The target is a DUF952 domain-containing protein from Cytophagales.

Target sequence: MIYHIVVQSEWSLQANHDLYFPADFNSVGFIHCCTYSQLKGVLQRYFQDRSDLLLLSIDEHMLDAELKYEPGLNGELFPHLYGPINSKSIVKVELIR

Starting binder: SKSSGEIRLELIINFLRMAGKRKGIEKEVEEYIKKLQELARKSKDPKAYQELFRKYLRELRKR

A model of the two together, with the target as the first chain:
């Protein structure tokens, strides 16, 4: 199971679609995801000023796109998804802040 | 939300070109793009080319 944090308003624009593309997808070329144990650090580092966040729980075995664990900050491995999130891989959506 | 074309073909093309450069398969990726563009013109249904794109995503992960 991997996780992706989205802004609620951005998610609402795409929730009824087969493929989700985050806003920065064109510039980066992959989607930042994290493990359960990495969630707190990601929230503190990148989302400390936000209160309208959703957590996507993703079954990595149902993904269409390639998932790679690559070094992020301090060499810690993070899951990077090279493509959009296909809707069938999303098993849960929950408000987290 | 956007219309039936909400997943823009241009987003898909840009992603495929980045993937082709990253994997060293630019010629093969241009053939994927050509087929996606042809299907988008013929079908008018965005689900058609999106399903073909999802097939290409799975093919790319094998490379």
């Amino acid at each position: 199971m991997i996780y992706h944090i989205v802004v609620q308003s951005e998610w609402s624009l795409q929730a009824n679609h087969d493929l989700y593309f985050p806003a920065d997808f064109n510039s980066v070329g992959f989607i930042h995801c994290c493990t359960y144990s990495q969630l707190k650090g990601v929230l503190q580092r990148y989302f400390q000023d936000r209160s309208d966040l959703l957590l996507l729980s993703i079954d990595e075995h149902m993904l269409d796109a390639e998932l790679k664990y690559e070094p992020g900050l301090n060499g810690e491995l993070f899951p990077h998804l090279y493509g959009p999130i296909n809707s069938k891989s999303i098993v849960k959506v929950e408000l987290i802040r | 939300s956007k219309s039936s074309g909400e997943i823009r073909l241009e987003l898909i093309i840009n992603f495929l070109r980045m993937a082709g450069k990253r994997k060293g398969i630019e010629k093969e990726v241009e053939e994927y793009i050509k087929k996606l563009q042809e299907l988008a013109r013929k079908s008018k249904d965005p689900k058609a080319y999106q399903e073909l794109f999802r097939k290409y995503l799975r093919e790319l992960r094998k490379r």

Every structure and binding outcome here comes from prediction, and none has been measured.

Would Q50E/R54K tighten or loosen the binder's grip on the target?

Tighten it, the prediction says, so this design becomes the current lead. On binder helix 3, E50 rests against target L19, which Q50 only grazes. K54 trades arginine's salt bridge with target D64 for one with D18 and no longer sits near the target's like-charged K88. Binder N14 also gains a hydrogen bond to the backbone of target N26. Better packing and charge pairing may both help, but neither swap can be credited alone.

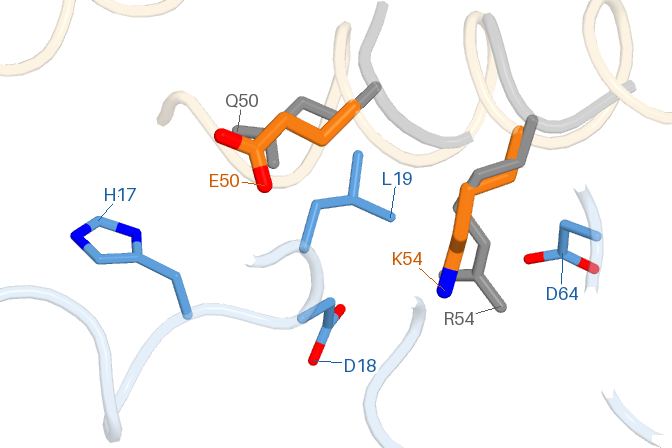
Q50E/R54K beside target H17, D18, L19 and D64, with old side chains gray, new ones orange and target residues blue. These views use one predicted model apiece and draw its polar contacts as dashes; the text follows the consensus of the predictions, so the two can differ.

What is the binding outcome of N14M/M18T?

Impaired binding is predicted, and the lead stands. On helix 1, M14 touches target F25 but gives up asparagine's hydrogen bonds to target N26, a plausible cost. T18 keeps the contact with target G29 and adds V28.

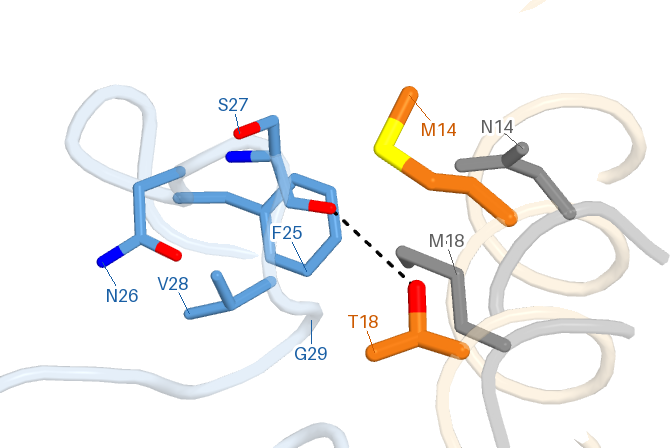
N14M/M18T beside target F25 through G29.

Would you keep the K23R/L57M design or drop it?

Drop it; predicted binding suffers badly. In the current lead, K23 forms a salt bridge with target E66, and L57 nestles against target D64, A65 and P84. Both swaps look conservative, yet the design cannot be placed reliably on the target, so no new contacts explain the loss.

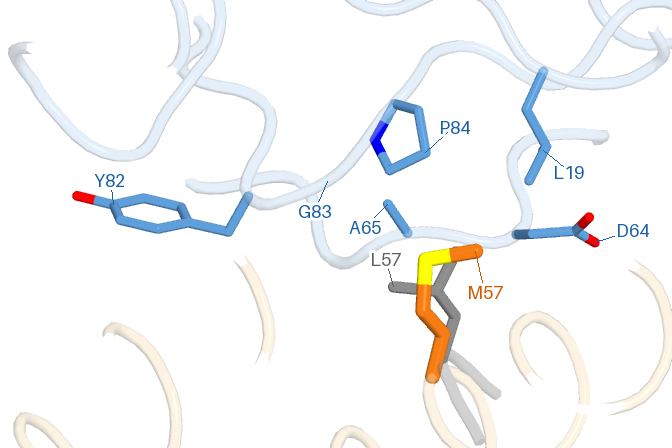
L57M among target L19, D64, A65, Y82, G83 and P84.

Would K54M/L57F make the binder better?

Probably not; it looks far worse and is discarded. M54 still touches target L19 but has no charge to pair with D18. The bulkier F57 leaves target D64 for G83, and binder K23 loses its bridge to target E66. Helix 1 picks up other contacts, suggesting that the binder shifts at the expense of its salt bridges.

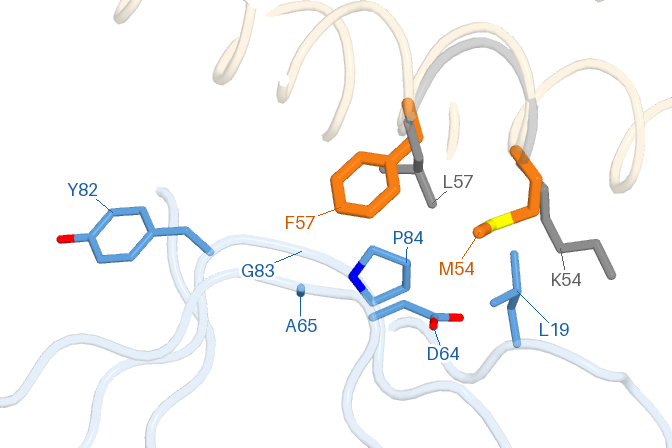
K54M/L57F near target L19, D64, A65, G83 and P84, with the old binder laid onto the new pose.

Will N14H/E50Y let the binder engage the target more strongly?

No, it is expected to engage less strongly than the current lead. H14 keeps the hydrogen bond to the backbone of target N26 but loses the one to its side chain. Y50 lies against target D18 and L19. The missing bond or the replacement of glutamate by a bulky ring could be responsible.

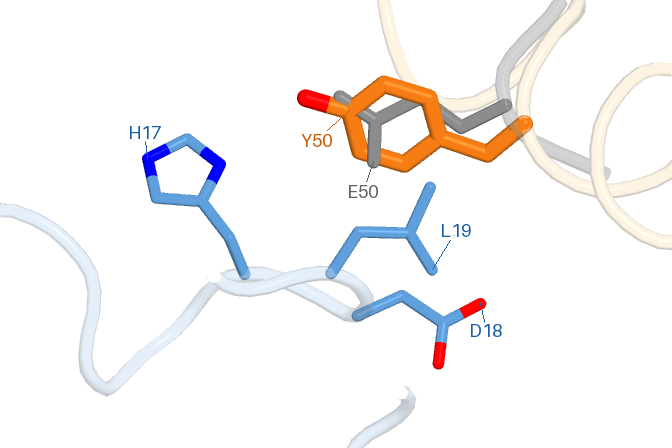
E50Y beside target H17, D18 and L19.

Is E50M predicted to be an improvement on the current lead?

No, a step backward. M50 leans on target L19 as E50 does, while binder R58 loses its packing against target D64. Touching L19 seems insufficient, and glutamate's polar end probably contributes something that methionine cannot.

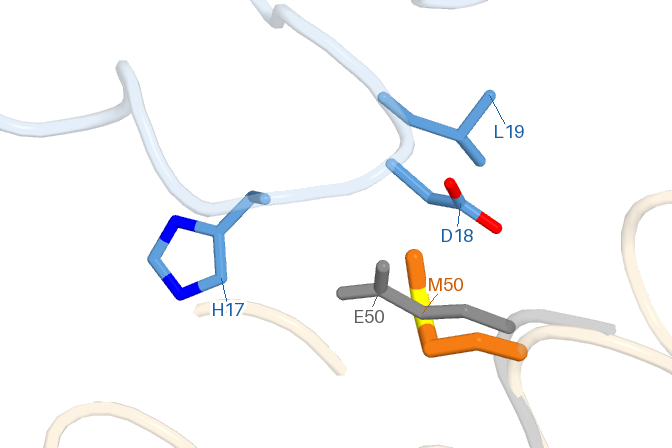
E50M beside target H17, D18 and L19.

Would L11Q/M18F tighten or loosen the grip?

Loosen it greatly, as modelled, so neither swap stays. Q11 still meets target F21 but loses N26, which the larger F18 now touches along with V28 and G29. Binder N14 loses its bond to the backbone of target N26. The ring may crowd that bond, and polar glutamine may suit the target's F21 less well than leucine does.

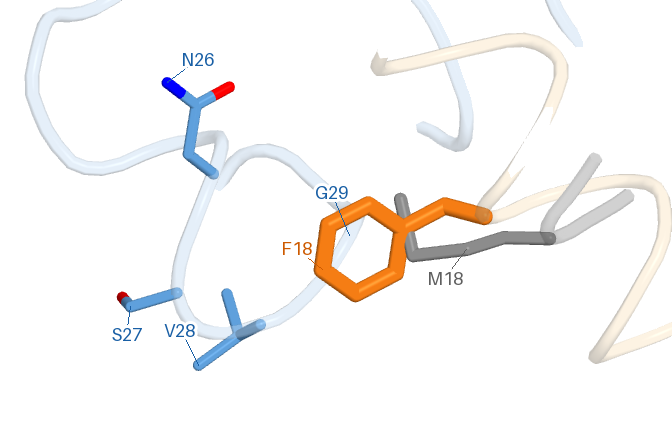
M18F beside target N26, S27, V28 and G29.

How would you characterise the outcome of S4Y/R8S?

Sharply impaired binding is predicted, leaving the lead in place. R8 lies along target H17 and F21 and hydrogen-bonds to Q14 and the L19 backbone, whereas S8 makes no lasting contact. Y4 reaches target L13, and binder N14 again loses its backbone bond. Serine is probably too short to fill arginine's place, though Y4 may share the blame.

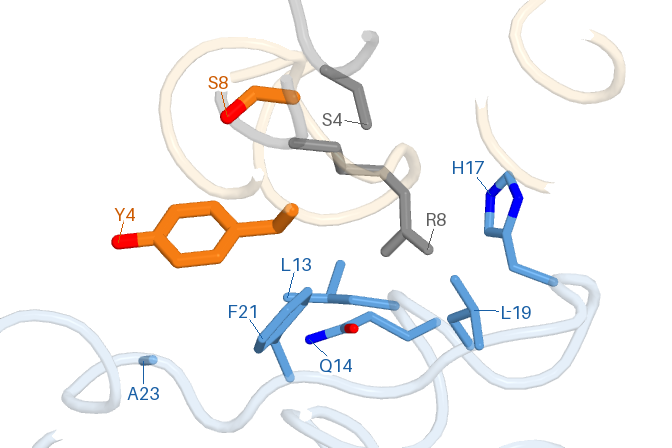
S4Y/R8S near target L13, Q14, H17, L19 and F21.

Would you keep K23Y/L57H or drop it?

Drop it; computed binding is far poorer, and no trustworthy bound arrangement emerges. Tyrosine cannot replace K23's salt bridge with target E66, and histidine brings a polar ring to L57's seat on target D64, A65 and P84. Either could matter, but there are no reliable new contacts to tell.

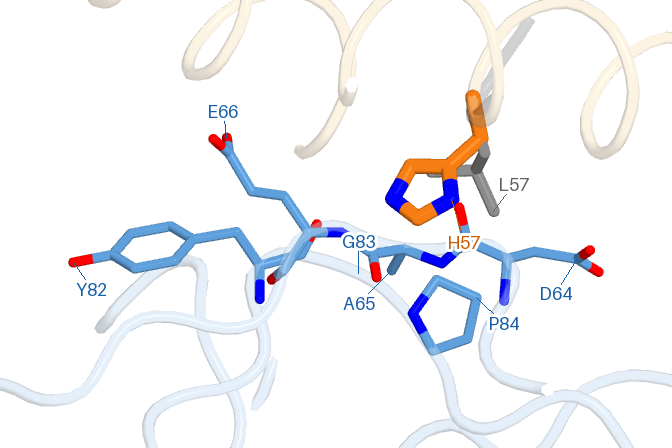
L57H laid onto the earlier design's pose, near target D64, A65, E66 and P84.

Would E51F/R58N make the binder better?

Probably not; it looks much worse than the current lead. F51 removes a negative charge near target D18 but finds no stable contact. The short, neutral N58 hardly reaches target D64, with which R58 forms a salt bridge, and binder N14 loses its backbone bond. The lost bridge is a plausible cause, though these swaps are not separated.

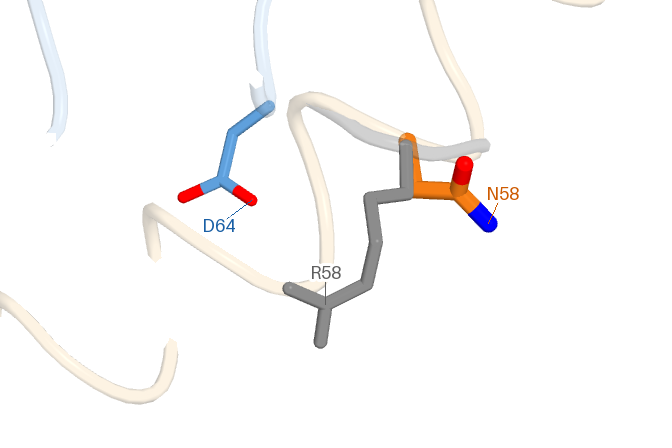
R58N beside target D64.

Will R8T/E50L let the binder engage more strongly?

No, less strongly by prediction, so the lead holds. T8 keeps none of arginine's contacts with target Q14, H17, L19 and F21, and L50 only brushes L19. Binder I12 also leaves target F21. Both swaps appear to leave this patch less well covered.

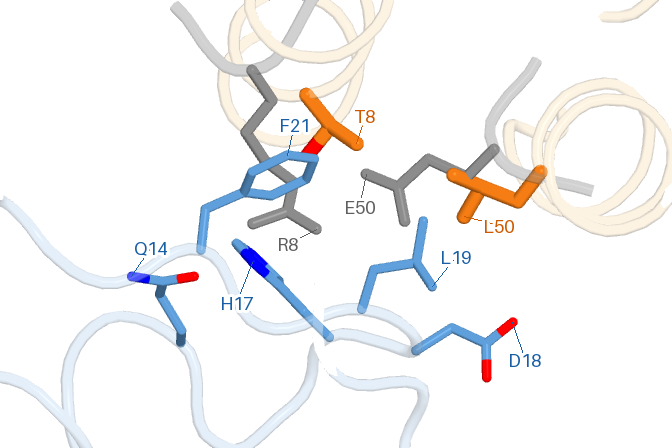
R8T/E50L near target Q14, H17, D18, L19 and F21.

Is E51P predicted to improve on the current lead?

No, it is roughly equal and is not carried forward. P51 removes the like charge near target D18 and has no steady partner. Binder K54 gains a salt bridge with target D64, while binder N14 and R58 lose some packing, so gains and losses may cancel.

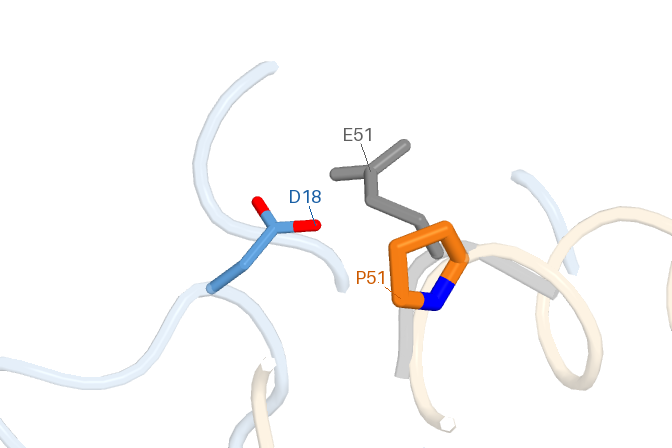
E51P beside target D18.

Would R8M tighten or loosen the grip?

Tighten it, according to the prediction, making this the current lead. M8 gives up arginine's hydrogen bonds but fits against target Q14, H17, L19 and F21. Binder S4 gains a hydrogen bond to target H17, and binder I12 and F15 settle onto target L19 and F21, respectively. A long, flexible, nonpolar chain seems to suit a patch that serine and threonine fail to reach, enough to outweigh binder N14's lost hydrogen bonds to target N26.

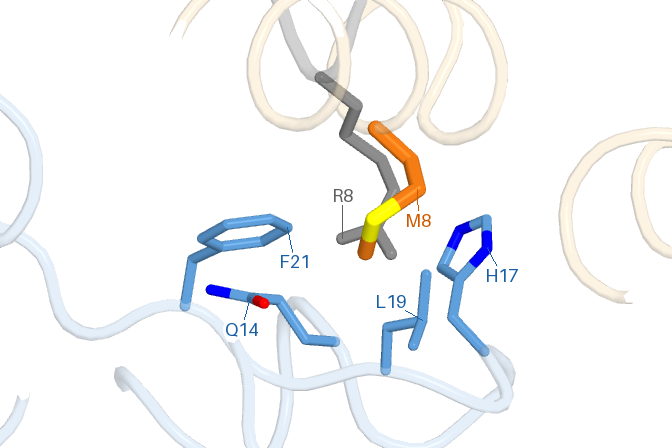
R8M among target Q14, H17, L19 and F21.

What is the binding outcome of G5S/K47R?

Essentially unchanged binding is predicted, and the swaps are left behind. S5, like G5, only skims target H17. R47 keeps lysine's salt bridge with target D18, touches H17 and hydrogen-bonds to the N16 backbone, while binder R61 slips off target D64. The added contacts bring no clear benefit.

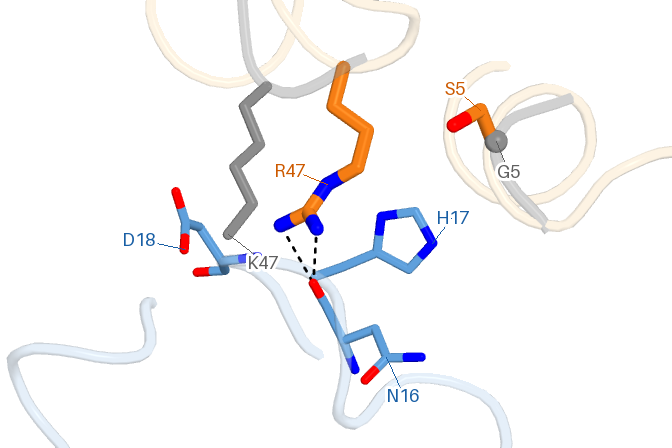
G5S/K47R near target N16, H17 and D18.

Would you keep R61K or drop it?

Either way; predicted binding hardly shifts, and the lead retains R61. Lysine preserves the hydrogen bond to the backbone of target L63 and the contact with E66, exchanging D64 for A65. Either long, positive side chain seems able to do this job.

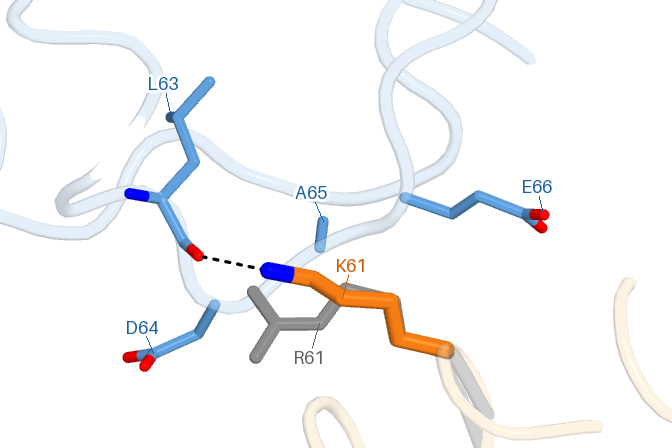
R61K beside target L63, D64, A65 and E66.

Would L52P/R61K make the binder better?

Probably, yes, and it becomes the current lead. K61 keeps the bond to target L63 and touches D64, A65 and E66. Binder K47 trades its salt bridge with target D18 for a hydrogen bond to the N16 backbone. Since R61K alone changes little, P52 appears to make the difference, at least alongside K61. Yet neither L52 nor P52 steadily touches the target, so direct contacts do not explain this. Proline might subtly reshape helix 3.

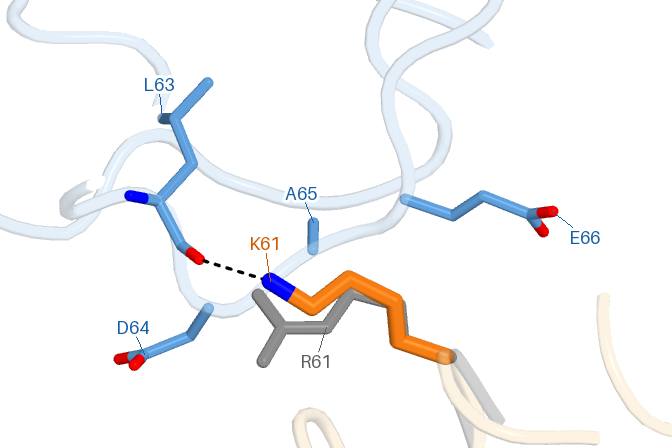
R61K beside target L63 through E66.

Will N14L/E50D let the binder engage more strongly?

No, far less strongly as modelled, so both swaps are dropped. L14 touches target N26 but cannot make the hydrogen bond that N14 has regained in the current lead. D50 keeps glutamate's hydrogen bonds to target H17 and the D18 backbone but falls short of L19. Binder S4 loses its bonds to target H17, and binder I12 leaves target L19. Polarity at position 14 and reach at position 50 may both matter.

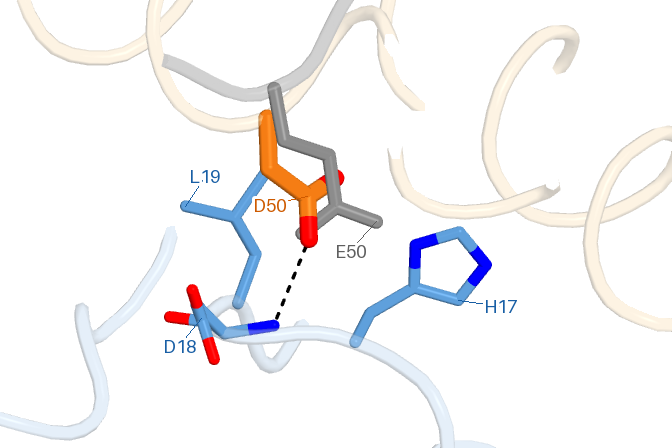
E50D beside target H17, D18 and L19.

Which design comes out best overall?

The one carrying R8M/Q50E/L52P/R54K/R61K, which has a confidently modelled interface and is predicted to bind far better than the start.

Final binder: SKSSGEIMLELIINFLRMAGKRKGIEKEVEEYIKKLQELARKSKDPKAYEEPFKKYLRELKKR

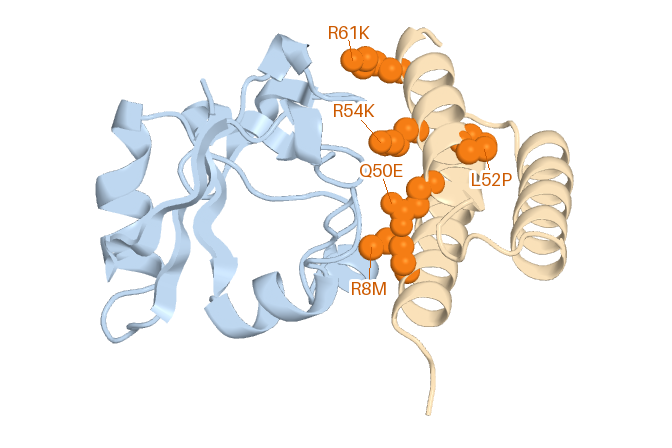
The whole final complex, with the target pale blue, the binder pale orange and side chains that differ from the start as orange spheres.

What does this target want from a binder?

The predictions favor nonpolar cover over target L19, F21 and F25, supplied by binder M8, L11, I12, F15, M18 and F53, with binder L57 against target A65 and P84. They favor asparagine at binder position 14 for hydrogen bonding to target N26, and glutamate at position 50, which both bonds to target H17 and reaches L19. Long, positive side chains suit the acidic sites: binder K23, K54 and R58 pair with target E66, D18 and D64, respectively, while binder K61 bonds to the backbone of target L63.

The predictions disfavor designs that shorten binder position 8, replace N14, E50 or L57, or remove the charges behind those salt bridges. Most of these warnings come from paired swaps, so the share of each position remains uncertain.